The binder covers a surface of Geomicrobium superoxide dismutase formed mostly by beta strands: a largely hydrophobic N-terminal stretch, and a sheet face where aromatic and aliphatic side chains lie beside polar and charged ones.

Target sequence: MIAAVVIQSTVPVEASDPVTSQLVDRDGIPMGLVYLEPDDAGVRVHVSVSGLRPNTNYEFHFHEYAACDAPEFQSAGAYWNPDHESSSVAGELPNIRTDNDGRYSDSIVAEHASLIEGSINNPVLPAGSSLVLERSGARIACGTVEG

Starting minibinder, 89 residues: MSKPIKIEIEISEKLKEKLGVEAQVRLSGPNSLLIIINRYPGSKSSSGLLLVDLKEIKDEKEFPLKVGDKELKVKVKKEKDKIKVEVSE

The predicted pose of the binder on its target:
Amino acid sequence: MIAAVVIQSTVPVEASDPVTSQLVDRDGIPMGLVYLEPDDAGVRVHVSVSGLRPNTNYEFHFHEYAACDAPEFQSAGAYWNPDHESSSVAGELPNIRTDNDGRYSDSIVAEHASLIEGSINNPVLPAGSSLVLERSGARIACGTVEG
Amino acid sequence: MSKPIKIEIEISEKLKEKLGVEAQVRLSGPNSLLIIINRYPGSKSSSGLLLVDLKEIKDEKEFPLKVGDKELKVKVKKEKDKIKVEVSE
């Protein structure tokens, strides 16, 4: 006899949409999904990506513009740093490390960012930003972040 | 004009107790569900994400989902007045 837990919820269509970003590779092909939510230490960034090099560290940052023109993603601009701090860049995220299959499915925290409305360090409002996955100075994947 | 969509989430006691699995479901636009699966093994946390287009589901569809180091299955069922999301190994 196996017991199951049933959790029911009703979600009105007019509720605010979650903050998500679809990551595309240099060919513009979707290869990942990101979800942002508030965290006590900043912004929690949930990441599910695939098609990367196995067992490899990738850099991950918010970039200043909500634009992801493939293949180089130069339209994303520089690292997102609205308060211009050199030692605590708002767009900074921990690196991610892929598994044996070239996948990563976990969450990390952007410790210098905030989802508080009106915060200068909010990557979603008012103008949005982008998330860029990088390795060895090359931009591998990009997704826009907008409210 | 909008109306509520009833969403029912089913997770076995084994997944909740042994693997620390929890699930959230959010609407994303008019026809999509964002499904967030979290695991809390000990003090660590892991997550996996699915974005499901309900127009691509006739009756039900099962999705594999990696959450940390575990492979889970997420089944989305369309019923009369509700959507069921079932999480299993």

All structures and binding changes here come from a predictive model, not from laboratory measurement. Each candidate mutates the template, the best design so far, and is compared with it. Residues belong to the binder unless marked as the target's.

## Positions 4 and 12

Problem: What does Pro4Lys + Ser12Pro do to the starting design?

Solution: The candidate ranks higher and becomes the template. Loop residue Pro4 only grazes target Pro12, whereas the longer lysine lies against target Thr10. Position 12 stays in light contact with the target's N-terminal strand. The new packing may help, but neither mutation is tested alone.

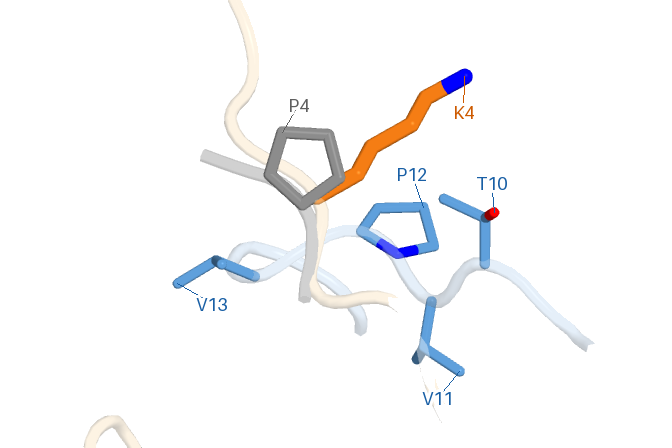
Pro4Lys near target Thr10 and Pro12, with the old side chain gray, the new one orange and target residues blue. Only one of the repeated predictions is pictured each time, with dashes for its possible hydrogen bonds; the description keeps to bonds found in a majority of the models.

## Positions 4, 16, 26 and 47

Problem: How does Lys4Asn + Lys16Tyr + Arg26Lys + Ser47Glu fare?

Solution: It ranks lower. Positions 4 and 16 keep their partners, but Lys26 lacks arginine's hydrogen bond to target Tyr35 and its contact with target Pro18. Glu47 gives up serine's bonds to target Asp106, possibly because the two acids repel.

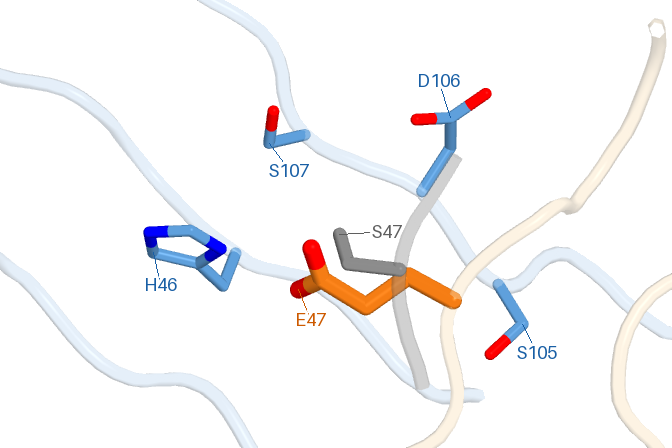
Ser47Glu beside target His46, Ser105 and Asp106.

## Positions 8 and 46

Problem: What follows from Glu8Tyr + Ser46Tyr?

Solution: The modelled interface deteriorates sharply. Glu8 rests on target Val6 and Gln8, while Tyr8 finds no lasting partner and position 46 stays peripheral. The binder's first strand also loses backbone hydrogen bonds to target Val5, Ile7 and Ser9, though that need not be the cause.

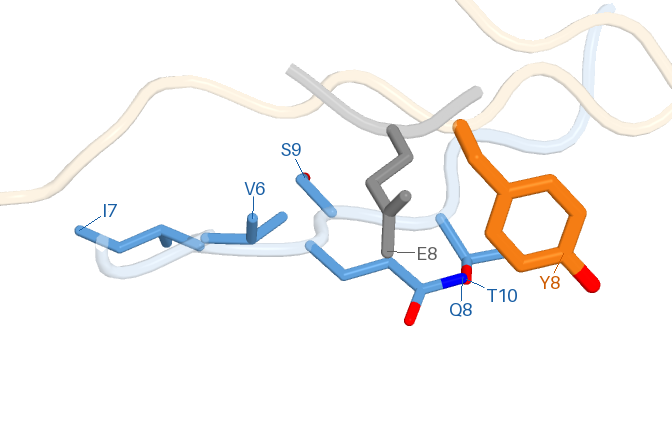
Glu8Tyr along target Val6 to Thr10.

## Position 9

Problem: Does Ile9Val, the removal of one carbon, matter?

Solution: By the model, this candidate is less likely to bind. The backbone bond from position 9 to target Ile7 goes, as does that from Ile11 to target Val5. A side chain can apparently influence strand pairing even when the backbone makes the bonds.

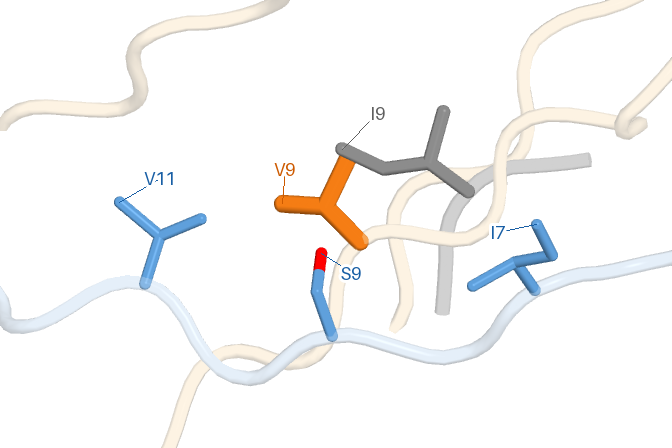
Ile9Val near target Ile7, Ser9 and Val11.

## Position 8

Problem: What comes of reversing a charge with Glu8Arg?

Solution: The ranking is about the same, and the template stays. Arg8 only brushes target Gln8 and Thr10. The same backbone bonds vanish as with Glu8Tyr + Ser46Tyr, so their loss alone cannot explain that candidate's steep fall.

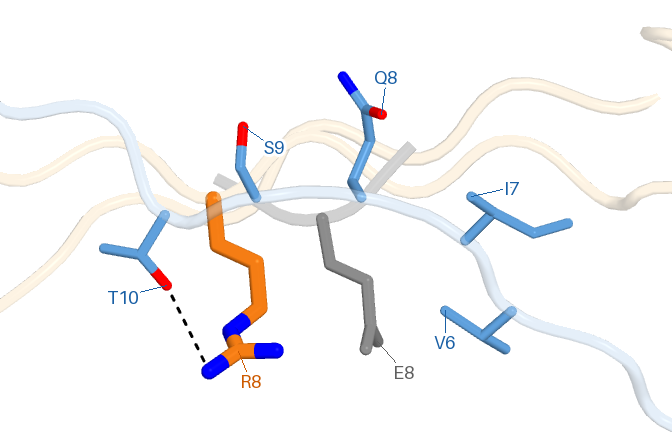
Glu8Arg with target Val6, Gln8 and Thr10.

## Positions 3, 26, 36 and 67

Problem: Where does Lys3Ile + Arg26Gln + Ile36Tyr + Val67Gln rank?

Solution: It ranks far lower, and the model cannot place the binder reliably. In the template, Arg26 and Ile36 both meet target Tyr35, and Lys3 lies against target Val13. Disturbing the surroundings of that tyrosine is a plausible cause, but the effects cannot be separated.

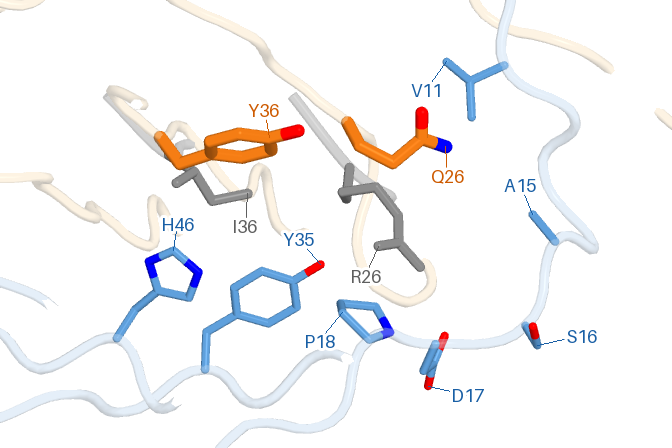
Arg26Gln + Ile36Tyr laid onto the earlier pose, near target Pro18, Tyr35 and His46.

## Positions 4, 27, 34 and 49

Problem: What is the effect of Lys4Tyr + Leu27Gln + Leu34His + Leu49Ile?

Solution: The candidate is much less likely to bind, by the model, and its placement is uncertain. The replaced leucines cover target Val13, Pro18, Leu33 and Tyr35, among others. Making two polar and rebranching the third may spoil this hydrophobic fit.

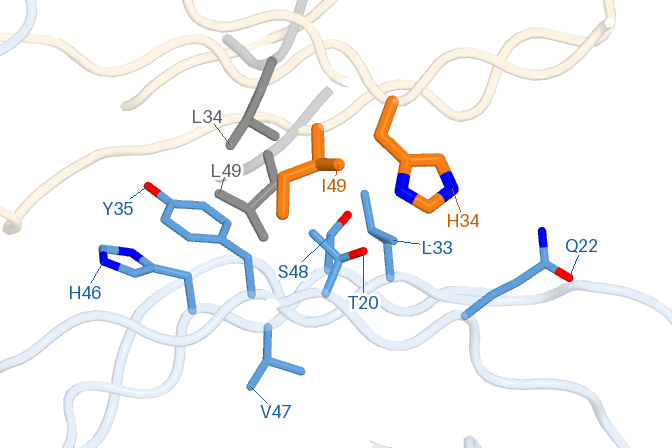
Leu34His + Leu49Ile around target Thr20, Leu33, Tyr35 and His46.

## Position 49

Problem: How does Leu49Met compare with the template?

Solution: It ranks far lower, with no dependable binding arrangement. Leu49, on the fourth strand, sits against target Leu33, Val34, Tyr35 and His46. Methionine is also hydrophobic but longer and more flexible, which suggests that this site is sensitive to shape.

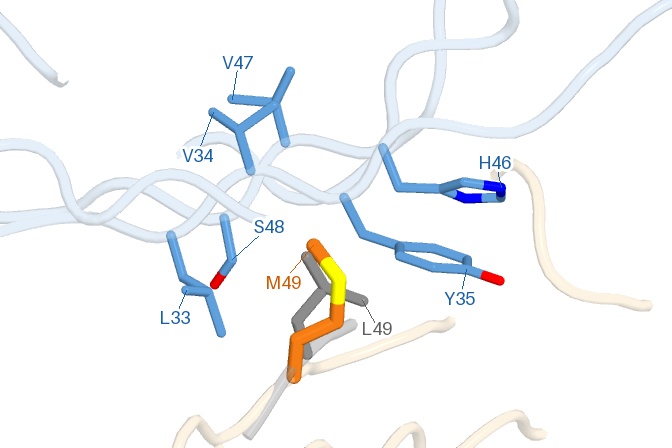
Leu49Met among target Leu33, Tyr35, His46 and Ser48.

## Positions 3, 9, 10 and 36

Problem: What happens with Lys3Ser + Ile9Val + Glu10Asp + Ile36Met?

Solution: The modelled interface deteriorates greatly, leaving no trustworthy contacts to read. The first three mutations shorten residues that meet target Val13, Ile7 and Ala4, and the fourth alters a partner of target Tyr35. Ile9Val is unfavorable alone, and the others probably add to the loss.

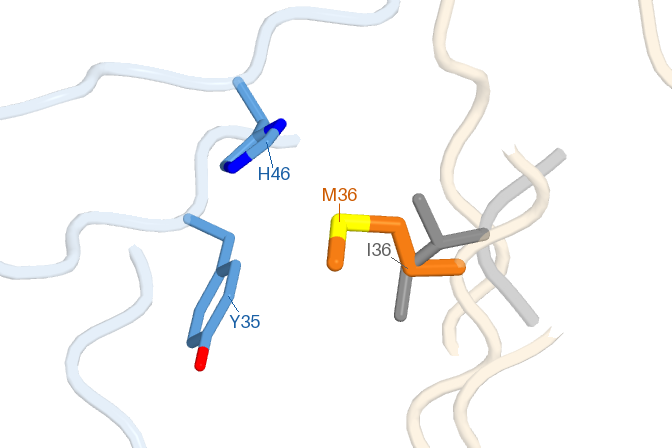
Ile36Met beside target Tyr35 and His46.

## Positions 26, 34, 66 and 71

Problem: Does Arg26Met + Leu34Phe + Lys66Met + Glu71Asn change the ranking?

Solution: It ranks about level and is not carried forward. Salt bridges to target Asp99 and Arg103 disappear, but so does the positive charge of Lys66 near that arginine, to which Asn71 hydrogen-bonds. Met26 and Phe34 both cover target Tyr35. Gains and losses may cancel.

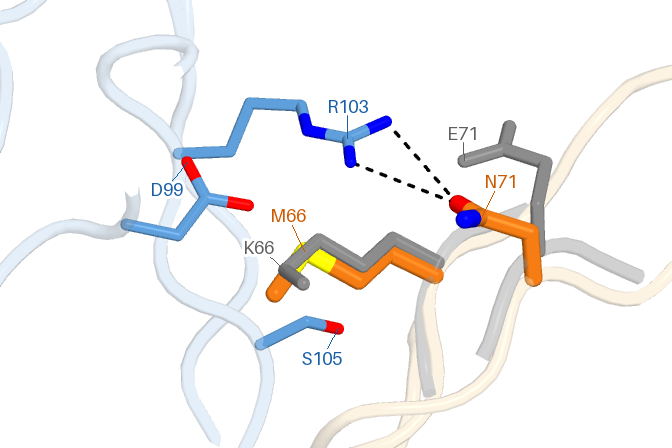
Lys66Met + Glu71Asn near target Asp99, Arg103 and Ser105.

## Positions 3, 12, 34 and 67

Problem: How does the aromatic set Lys3Phe + Pro12Tyr + Leu34Trp + Val67Trp fare?

Solution: It ranks much lower, and the model settles on no clear complex. Leu34 fits against target Pro18, Thr20 and Tyr35, where tryptophan may be too bulky, although any of the other new rings could contribute.

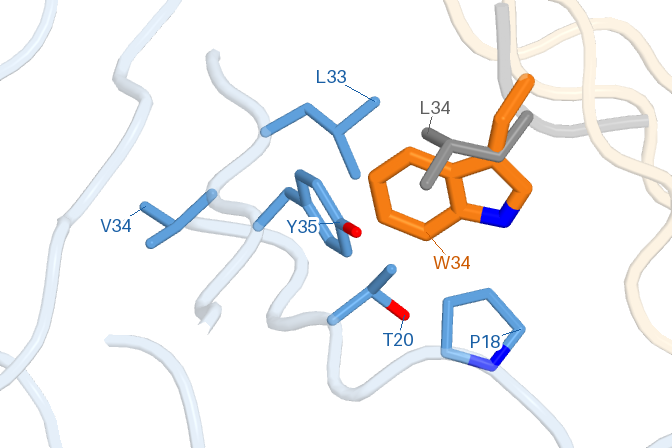
Leu34Trp laid onto the earlier pose, with target Pro18, Thr20 and Tyr35.

## Position 66

Problem: What does Lys66Tyr do on its own?

Solution: The modelled interface improves, making this the template. On the fifth strand, Tyr66 gives up the salt bridge to target Asp99 but lies against target Arg103 without charge repulsion, and keeps the backbone bond to target Ser105. Aromatic rings pair well with arginine, which may matter, since the Met66 candidate also removes the charge yet gains nothing overall. The binder shifts too, and ranks higher despite losing first-strand backbone bonds.

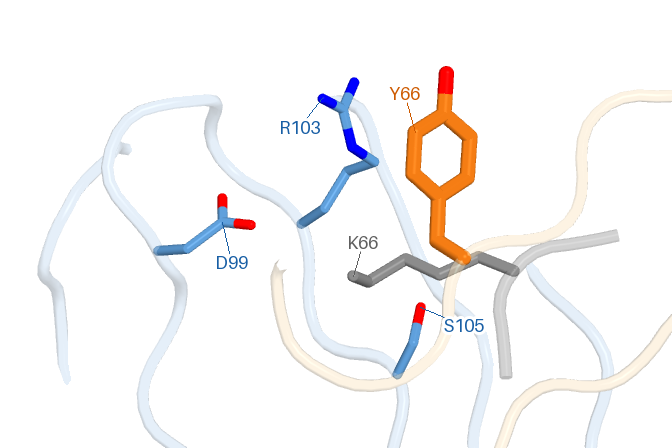
Lys66Tyr with target Asp99, Arg103 and Ser105.

## Positions 6, 27, 28 and 49

Problem: What follows from Lys6Met + Leu27Thr + Ser28Gln + Leu49Val?

Solution: By the model, the candidate is more likely to bind, and it becomes the template. Met6 reaches target Val6, where lysine has no steady partner. On the second strand, Thr27 gains a hydrogen bond to target Ser9, and the longer Gln28 bonds to target Thr20 and the backbone of target Pro18. Compact Val49 still covers target Leu33, Tyr35 and His46, and its backbone regains a bond to target Ser48. No single mutation can take the credit.

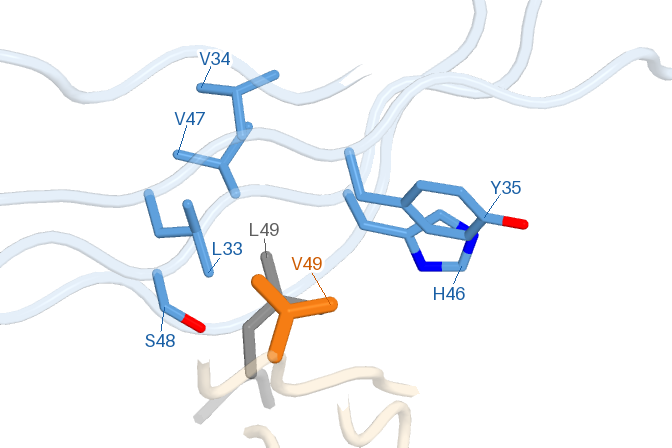
Leu49Val among target Leu33, Tyr35, His46 and Ser48.

## Positions 9, 12, 26 and 36

Problem: Where does Ile9Tyr + Pro12Gly + Arg26Tyr + Ile36Tyr rank?

Solution: It ranks far lower. The binder moves, and position 9 trades packing against target Val5 for backbone pairing with target Gln8. Tyr26 lacks arginine's hydrogen bonds to target Ser16 and Tyr35. Tyr36 adds contact with target His46, apparently too little to compensate.

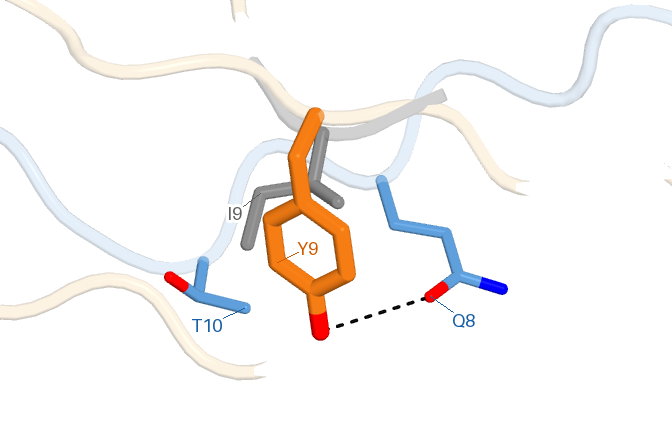
Ile9Tyr near target Gln8 and Thr10, with the old binder laid onto the new pose.

## Positions 5, 8, 27 and 68

Problem: What is the effect of Ile5Gln + Glu8Trp + Thr27Ile + Gly68Tyr?

Solution: The modelled interface deteriorates severely, and the binder's position becomes unclear. In the template, Thr27 and the Ile5 backbone both bond to target Ser9, and Ile27 has no hydroxyl to offer. Tyrosine may also distort the loop where Gly68 pairs with target Ser105.

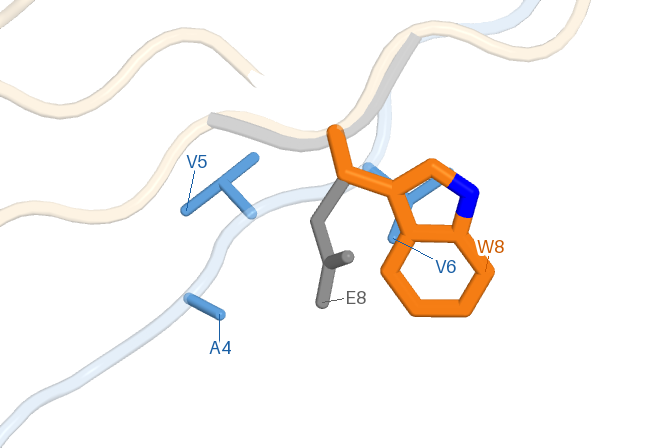
Glu8Trp laid onto the earlier pose, beside target Ala4, Val5 and Val6.

## Positions 8, 9, 47 and 68

Problem: How does Glu8Ile + Ile9Val + Ser47Val + Gly68Thr compare?

Solution: It is far less likely to bind, by the model. The binder shifts, with positions 8 and 9 moving from target Ala4 and Val5 to target Gln8 and Ile7. Val47 loses serine's bonds to target His46 and Asp106, and Thr68 no longer pairs with target Ser105. New salt bridges elsewhere do not appear to offset this.

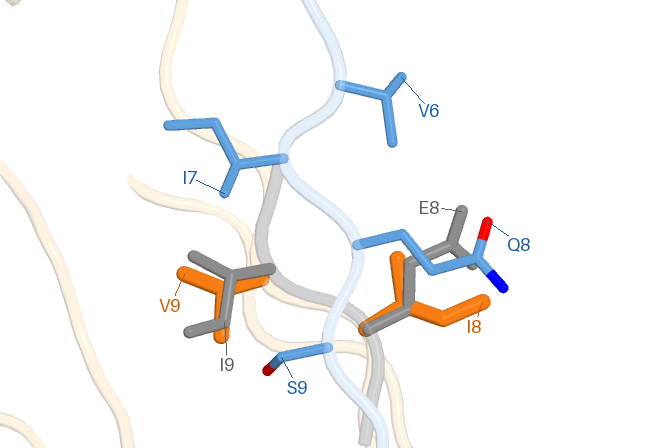
Glu8Ile + Ile9Val along target Val6 to Ser9, with the old binder laid onto the new pose.

## Positions 9 and 47

Problem: What comes of Ile9Lys + Ser47Phe?

Solution: The candidate ranks much lower and has no reliable placement. Lysine puts a charge where Ile9 meets hydrophobic target Val5. Phenylalanine puts a large ring where Ser47 bonds to target His46 and Asp106. Either could be responsible.

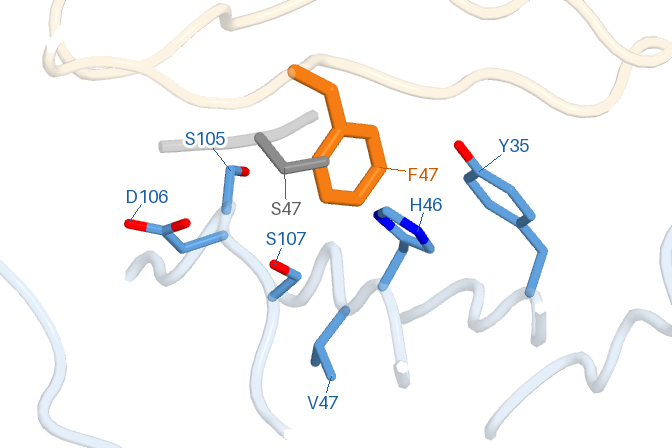
Ser47Phe near target Tyr35, His46 and Asp106.

## Positions 46 and 49

Problem: What happens with Ser46His + Val49Asp?

Solution: The modelled interface deteriorates steeply, with no convincing complex. Ser46 makes little contact, so the likelier cause is Asp49, which would bring a carboxylate against target Leu33 and Tyr35 and is also a poor strand former.

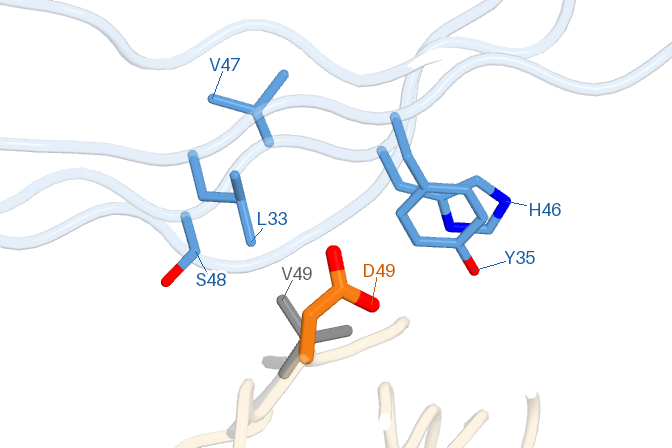
Val49Asp among target Leu33, Tyr35 and His46.

## What the target wants

The best design overall carries Pro4Lys + Lys6Met + Ser12Pro + Leu27Thr + Ser28Gln + Leu49Val + Lys66Tyr. It ranks far higher than the start, and its interface is predicted with confidence.

Final sequence: MSKKIMIEIEIPEKLKEKLGVEAQVRTQGPNSLLIIINRYPGSKSSSGVLLVDLKEIKDEKEFPLYVGDKELKVKVKKEKDKIKVEVSE

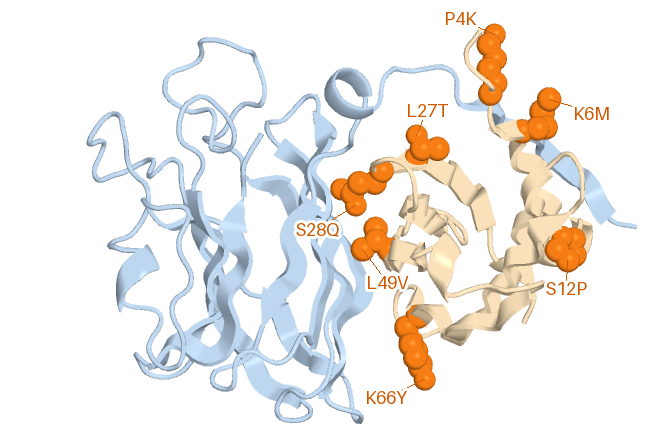
The final complex, with the target pale blue, the binder pale orange and side chains that differ from the start as orange spheres.

Along the target's N-terminal strand, the predictions favor backbone pairing, here from Ile5 and Ile7 to target Ser9 and Ile7, with hydrophobic Met6 and Ile9 on target Val6 and Val5. On the second strand they favor hydrogen-bonding side chains: Arg26 for target Ser16 and Tyr35, Thr27 for target Ser9, and Gln28 for target Pro18 and Thr20.

Around target Leu33 and Tyr35, the favored surface is aliphatic, made of Leu34, Ile36, Val49 and Leu51. Small residues suit the neighboring polar patch, with Ser47 at target His46 and Asp106 and Gly68 at target Ser105. Tyr66 offers target Arg103 both a ring and a hydrogen bond.

The predictions disfavor methionine at 49 and valine at 9, each tested alone. Combined mutations also argue, less directly, against a charge at 49 or 9, larger residues at 47 or 68, and adding several aromatic rings at once.